Designing a minibinder for mouse C-type lectin domain family 2 member I

The target is the C-type lectin domain of this protein: VGNKCFYFSGYPRNWTFAQAFCMAQEAQLARFDNEEELIFLKRFKGDFDCWIGLHRESSEHPWKWTNNTEYNNMNPILGVGRYAYLSSDRISSSRSYINRMWICS

The binder starts as: QALRLARLAAREPDGFVLSIHRPPGAPPDTLRATFFLPGGRVKTFRFDSNFPFSAFEAFERLLDNDDDDDDDFFRRFRRRRRQ

Predicted starting complex, target first:
């Protein structure tokens, strides 16, 4: 893990709120650039499901980071939702209106 | 960006920022973790594979601990009674 900084929210909100929150700080919903970073995020988030910065236009479209660069699919994102979150052992997806903790980076 | 996130943590009552880096020459499994806490407190400790807490669990313990030596504080929670 490189020299990176992550904000962990203290309360849950929907994906749209979480992204706007991060952007107001000139940050974005969290991204990871390698397996080591993903492992740290999964470990440190504990039992909370946490929104991250991956989204797609539909289940048939590629996943993209919030800056619209394409996710390299190093790890699968499960489910048919349009917004990604970290669960205990995996990256999953759901609708945007569900309240979850979130991470900015 | 890191400065803005740290300032956010200082003013948000329930959230925190975690910064992680590998010290030069450290073993691959050893990192330094720095918590930026509400009220502007900053706590740094060694993070390795034996660290027992998630970030939220560590955060809660740090909020309750105004003490001085964070590495010693967390070291006590890594041990279990032997019987």
């Amino acid at each position: 893990v490189g020299n990176k900084c992550f904000y962990f929210s203290g309360y849950p909100r929907n994906w749209t709120f979480a992204q706007a929150f991060c952007m107001a700080q000139e940050a974005q919903l969290a991204r990871f650039d390698n397996e080591e970073e993903l492992i740290f995020l999964k470990r440190f988030k504990g039992d909370f499901d946490c929104w991250i910065g991956l989204h797609r236009e539909s289940s048939e479209h590629p996943w993209k980071w919030t800056n619209n660069t394409e996710y390299n699919n190093m790890n699968p994102i499960l489910g048919v939702g349009r917004y990604a979150y970290l669960s205990s052992d995996r990256i999953s997806s759901s609708r945007s209106y569900i309240n979850r903790m979130w991470i900015c980076s | 960006q890191a400065l803005r996130l740290a300032r956010l943590a200082a003013r948000e009552p329930d959230g925190f920022v975690l910064s992680i880096h590998r010290p030069p020459g450290a073993p691959p499994d050893t990192l330094r973790a720095t918590f930026f806490l509400p009220g502007g407190r900053v706590k740094t400790f060694r993070f390795d594979s034996n660290f027992p807490f998630s970030a939220f669990e560590a955060f809660e313990r740090l909020l309750d601990n105004d003490d001085d030596d964070d590495d010693d504080f967390f070291r006590r929670f890594r041990r279990r009674r032997r019987q």

Every structure and every binding outcome described here comes from computational prediction, not from measurement.

Trial 1. Changing the binder's L to R at position 18 and R to Y at position 22 gives a large predicted loss. L18, in the binder's first strand, pairs its backbone with target F6 and rests against target F8 and F44, while binder R22 only grazes target V1. The variant cannot be placed reliably. A charge among aromatic rings is the likely problem, though the two substitutions are not separated.

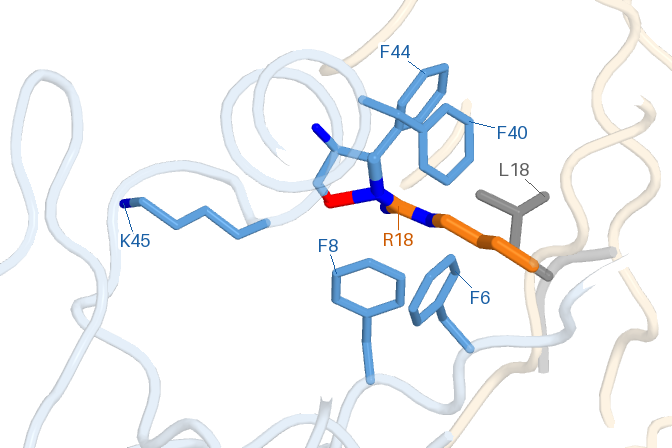
L to R at position 18, old side chain gray and new orange, with target F6, F8, F40, F44 and K45 in blue. Dashes in these pictures mark polar contacts in a single prediction; a bond that most other predictions lack is treated as absent in the text.

Trial 2. With R to Q at position 22, the prediction is essentially unchanged. This binder loop residue trades a faint contact with target V1 for one with target N3, suggesting that the arginine contributes little. The starting design remains the running best.

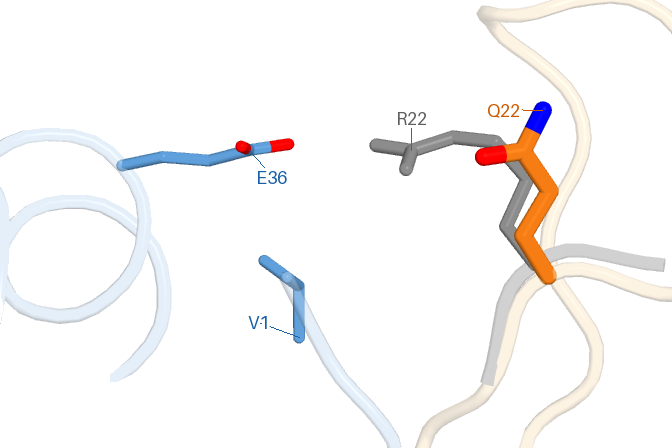
R to Q at position 22, with target V1 and E36.

Trial 3. F to N at position 16 brings a large predicted loss. Binder F16 meets target F8 through both backbone hydrogen bonding and packing, and with asparagine no dependable complex emerges. A small polar side chain probably cannot replace the ring against this aromatic neighbour.

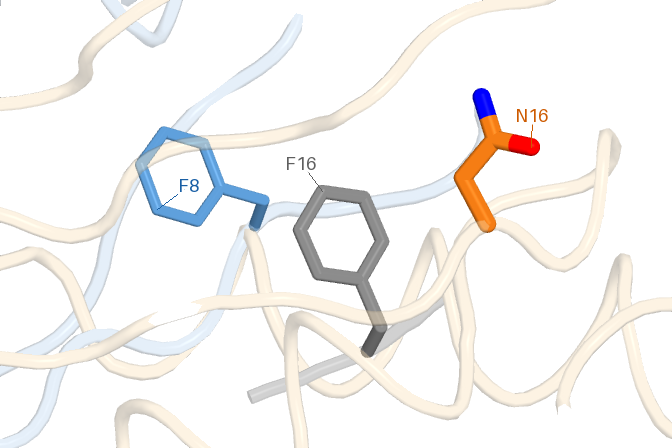
F to N at position 16, overlaid on the earlier pose beside target F8.

Trial 4. A to E at position 2 and A to L at position 55 produce a large predicted gain. Binder residue 2 touches target C5 either way. In the binder's second helix, residue 55 gives up a backbone hydrogen bond to target F44 but now lies against both F40 and F44. Fuller coverage of these rings plausibly helps, although neither substitution is tested alone. Both enter the running best.

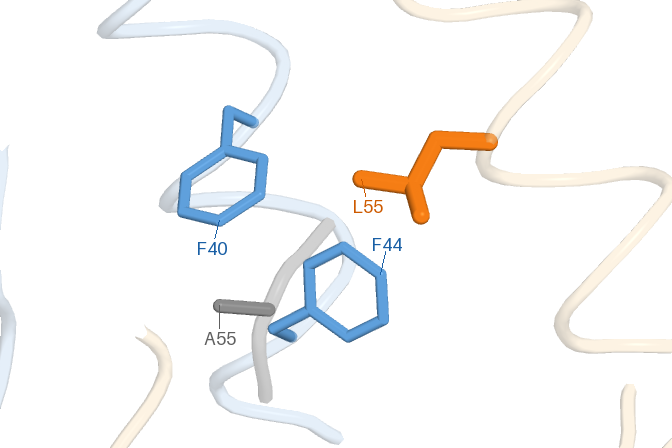
A to L at position 55, with target F40 and F44.

Trial 5. A predicted loss follows F to R at position 56 and E to R at position 60. In the running best, binder F56 sits against target I39, F40, R43 and F44, and binder E60 forms a salt bridge with target R43. Neither new arginine holds a steady contact, as might be expected of positive charges facing a hydrophobic patch with an arginine of its own.

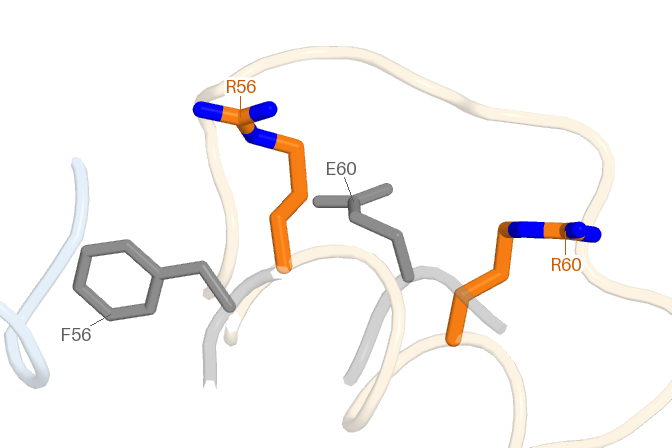
F to R at position 56 and E to R at position 60, with no target residue near enough to draw.

Trial 6. R to Y at position 22 with E to Y at position 60 yields a predicted loss. Binder residue 22 exchanges a backbone hydrogen bond to target N3 for contact with V1. Binder Y60 leans on target R43 and hydrogen-bonds to its backbone, but the salt bridge is gone, and binder F51 and L55 leave target F40. The new contacts apparently fail to repay the old ones.

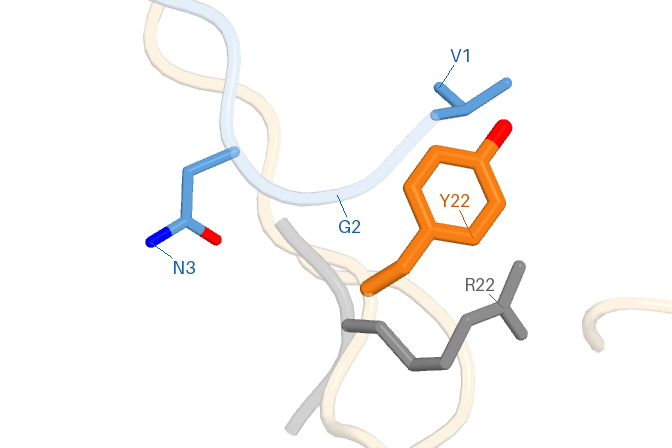
R to Y at position 22, with target V1, G2 and N3.

Trial 7. On its own, F to R at position 56 is a predicted loss. The ring's contacts with target I39, F40, R43 and F44 vanish, and arginine finds no lasting partner. This substitution is therefore costly even with binder E60 retained, probably because it removes hydrophobic packing.

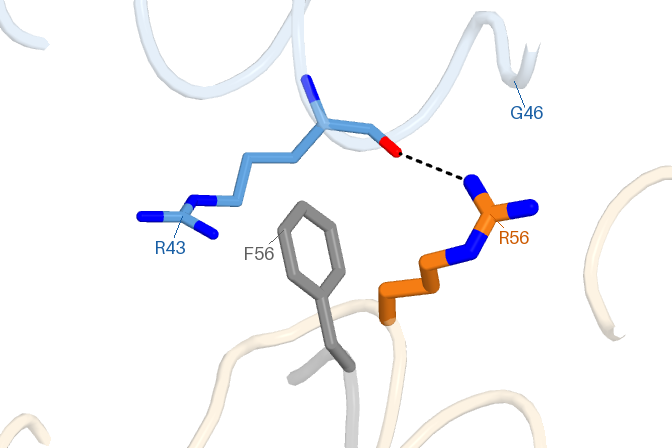
F to R at position 56, with target R43 and G46.

Trial 8. Combining R to Y at position 4 with E to F at position 12 causes a large predicted loss. Binder R4, in the first helix, lies along target Q25 and E26 and forms a salt bridge with the latter, whereas binder E12 only brushes target Y7 and Y11. The variant's placement is uncertain. Removing the charge pair is a plausible cause, but either substitution could contribute.

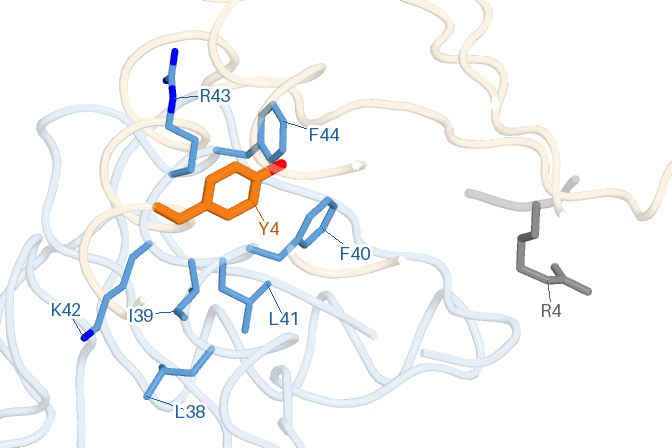
R to Y at position 4, overlaid on the earlier pose, with target residues L38 through F44.

Trial 9. For L to E at position 18 and E to D at position 60, the result is a large predicted loss. Binder L18 had nestled against target F40 and F44, and binder E60 had paired with target R43; now no reliable arrangement appears. Aspartate keeps the charge with less reach, so suspicion falls mainly on burying a charge at position 18, again without an isolated test.

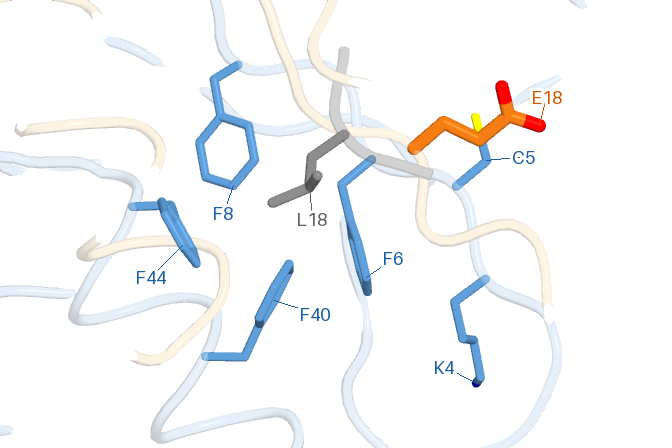
L to E at position 18, overlaid on the earlier pose, with target F6, F8, F40 and F44.

Trial 10. E to R at position 12 and H to E at position 21 lead to a predicted loss. Binder residue 12 stays marginal, moving from target Y7 and Y11 to F21, while binder residue 21 loosens its contact with target N3. These small changes do not clearly explain the result.

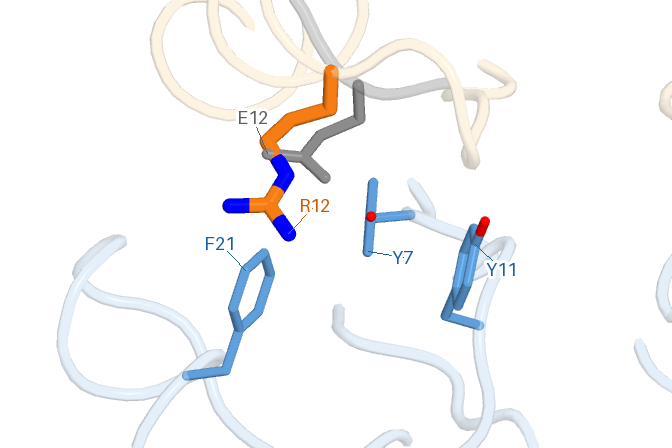
E to R at position 12, with target Y7, Y11 and F21.

Trial 11. L to F at position 55 leaves the prediction about level. Both side chains cover target F40 and F44, so the site seems to accept either an aliphatic or an aromatic hydrophobe. The running best keeps leucine.

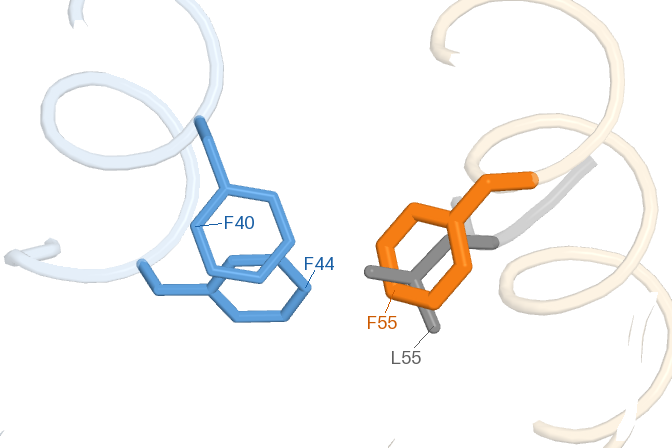
L to F at position 55, with target F40 and F44.

Trial 12. R to A at position 81 delivers a predicted gain. The arginine, in the binder's third helix, has no stable target contact, but alanine tucks against target F48 and M101, and nearby binder F77 picks up target S9. A small nonpolar side chain probably lets the helix settle onto this surface. The substitution joins the running best.

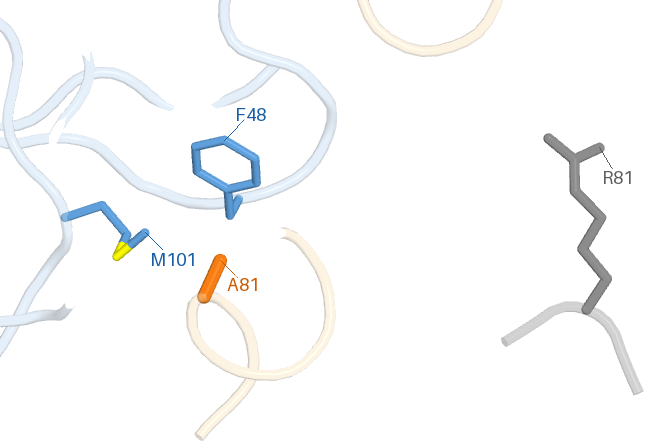
R to A at position 81, with target F48 and M101.

Trial 13. A large predicted loss comes from F to L at position 16. Leucine preserves the backbone pairing with target F8 but not the packing, and binder F77 loses target S9 and F48. Since asparagine also fares badly, this position seems to need the ring's size or shape, beyond simple hydrophobicity.

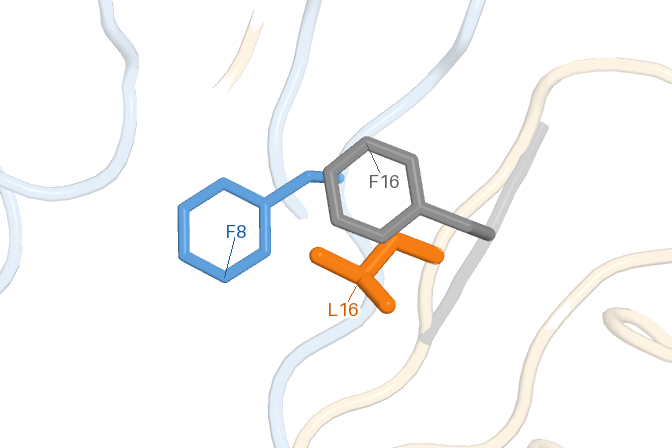
F to L at position 16, with target F8.

Trial 14. S to F at position 49 together with F to W at position 53 gives a large predicted loss. Binder residue 49 loses its backbone hydrogen bond to target R43, while binder residue 53 goes from skimming R43 to resting on target I39. The binder shifts, and its L55 leaves target F44. Extra bulk in this loop may disturb the wider fit.

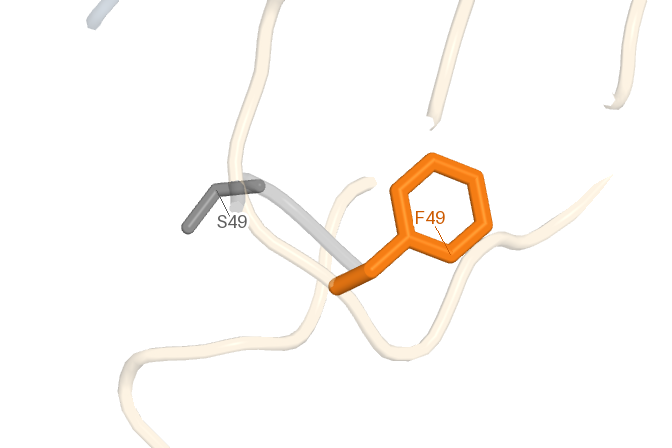
S to F at position 49, with no target residue near enough to draw.

Trial 15. Changing F to W at position 47 results in a large predicted loss. F47, in the binder's third strand, touches target F44, whereas tryptophan makes no steady contact. Binder F77 also loses target S9 and G10. The larger ring presumably does not fit the same space.

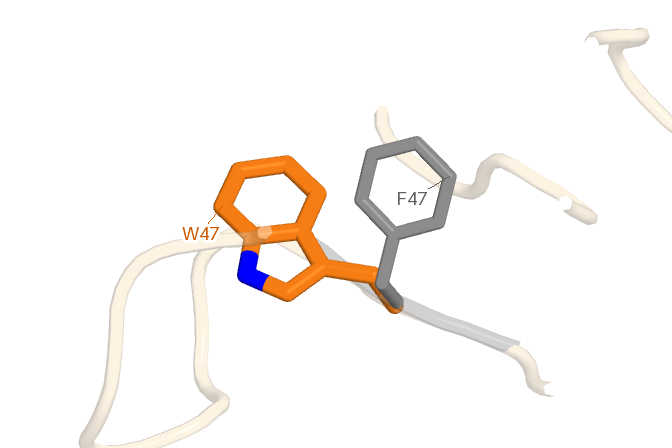
F to W at position 47, with no target residue near enough to draw.

Trial 16. S to R at position 49 and F to Y at position 77 earn a predicted gain. Binder R49 keeps the backbone hydrogen bond to target R43 and adds a salt bridge to target E36. Binder Y77 gives up target F8, stays against S9, G10, F48 and M101, and hydrogen-bonds to the S9 backbone. Either new polar interaction could be responsible, and the running best takes both substitutions.

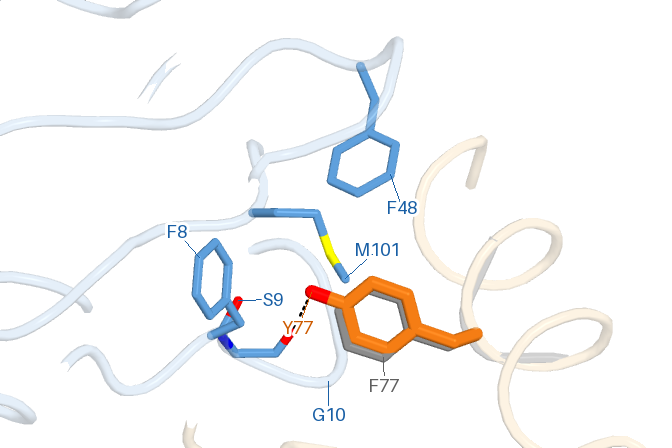
F to Y at position 77, with target F8, S9, G10, F48 and M101.

Trial 17. With G to S at position 15 and R to E at position 76, we see a large predicted loss. Binder G15 lightly skirts target Y7 through G10, and serine presses on Y7 and S9, while binder R11, E12 and V17 lose contacts. Crowding is one possible reason. Binder residue 76 has no steady target contact in either form, but its charge reversal may also matter.

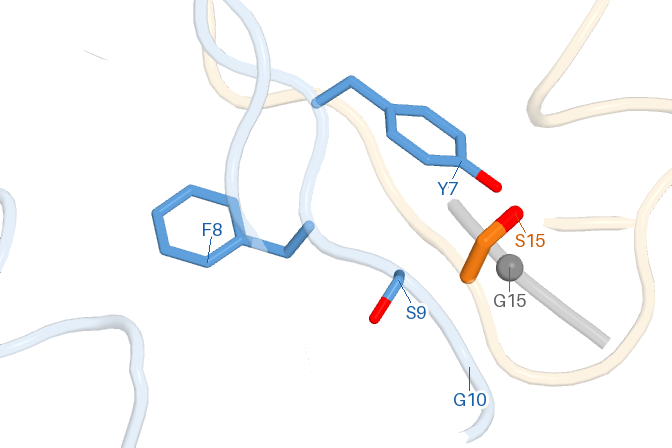
G to S at position 15, with target Y7, F8, S9 and G10.

Trial 18. P to R at position 52 produces a large predicted loss. Neither residue steadily touches the target, yet binder R49 and F51 lose their backbone hydrogen bonds to target R43, and binder L31 leaves target F40. Proline probably holds the loop in a shape that presents its neighbours.

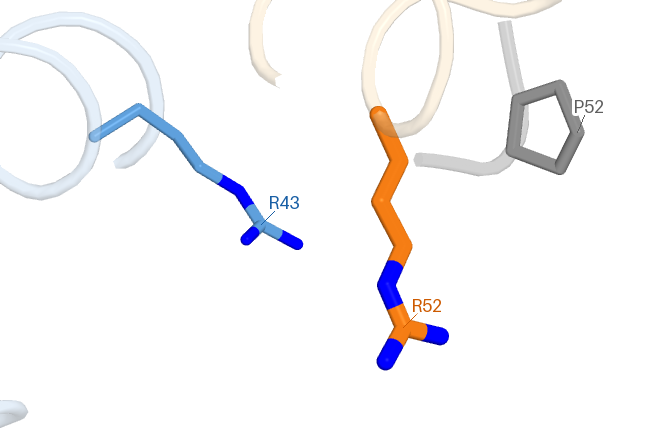
P to R at position 52, with target R43.

Trial 19. E to R at position 12, now alone, registers a predicted loss. The glutamate rests on target F21, while arginine only brushes target Y7 and F21. Binder R49 and F51 also lose their backbone bonds to target R43, which the local contacts do not explain.

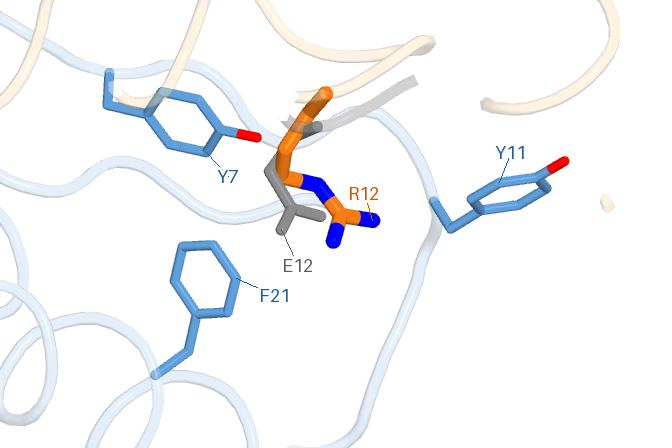
E to R at position 12, with target Y7, Y11 and F21.

The best design overall comes from trial 16 and carries E2, R49, L55, Y77 and A81. It represents a large predicted gain over the start, with a confidently modelled interface.

Its sequence is: QELRLARLAAREPDGFVLSIHRPPGAPPDTLRATFFLPGGRVKTFRFDRNFPFSLFEAFERLLDNDDDDDDDFFRRYRRRARQ

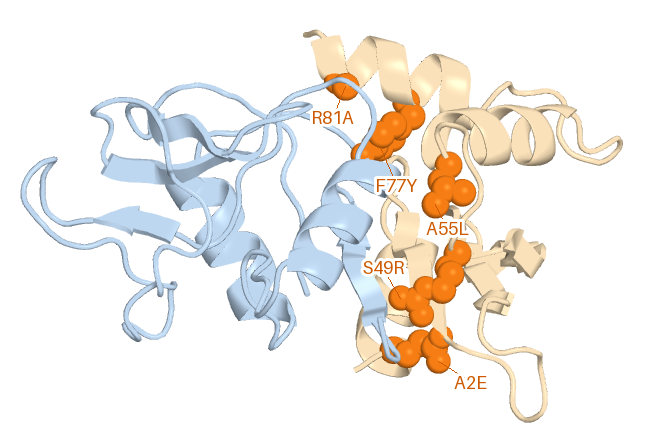
The final complex, target pale blue and binder pale orange, with side chains that differ from the start as orange spheres.

What does this target want from a binder? The predictions favor a strand whose positions 16, 18 and 20 pair through their backbones with target F8, F6 and K4, with phenylalanine at 16 and, probably, an uncharged hydrophobe at 18. Around target F40 and F44, they favor hydrophobic binder residues: leucine or phenylalanine at 55, phenylalanine at 56, and phenylalanine over tryptophan at 47. Against target F48 and M101, they favor a small alanine at 81 beside an aromatic ring at 77.

Polar contacts border this core. Binder R4 pairs with target E26, binder R49 with target E36, and binder Y77 with the backbone of target S9, although the evidence for each comes from paired substitutions.

The predictions argue against arginine at binder positions 12 and 56 and in place of P52. With less certainty, they also discourage charge at 18, replacing G15 or E60, and larger aromatics at 49 and 53. Even a residue with no steady target contact, such as P52, can be worth keeping for the shape it appears to give the binder.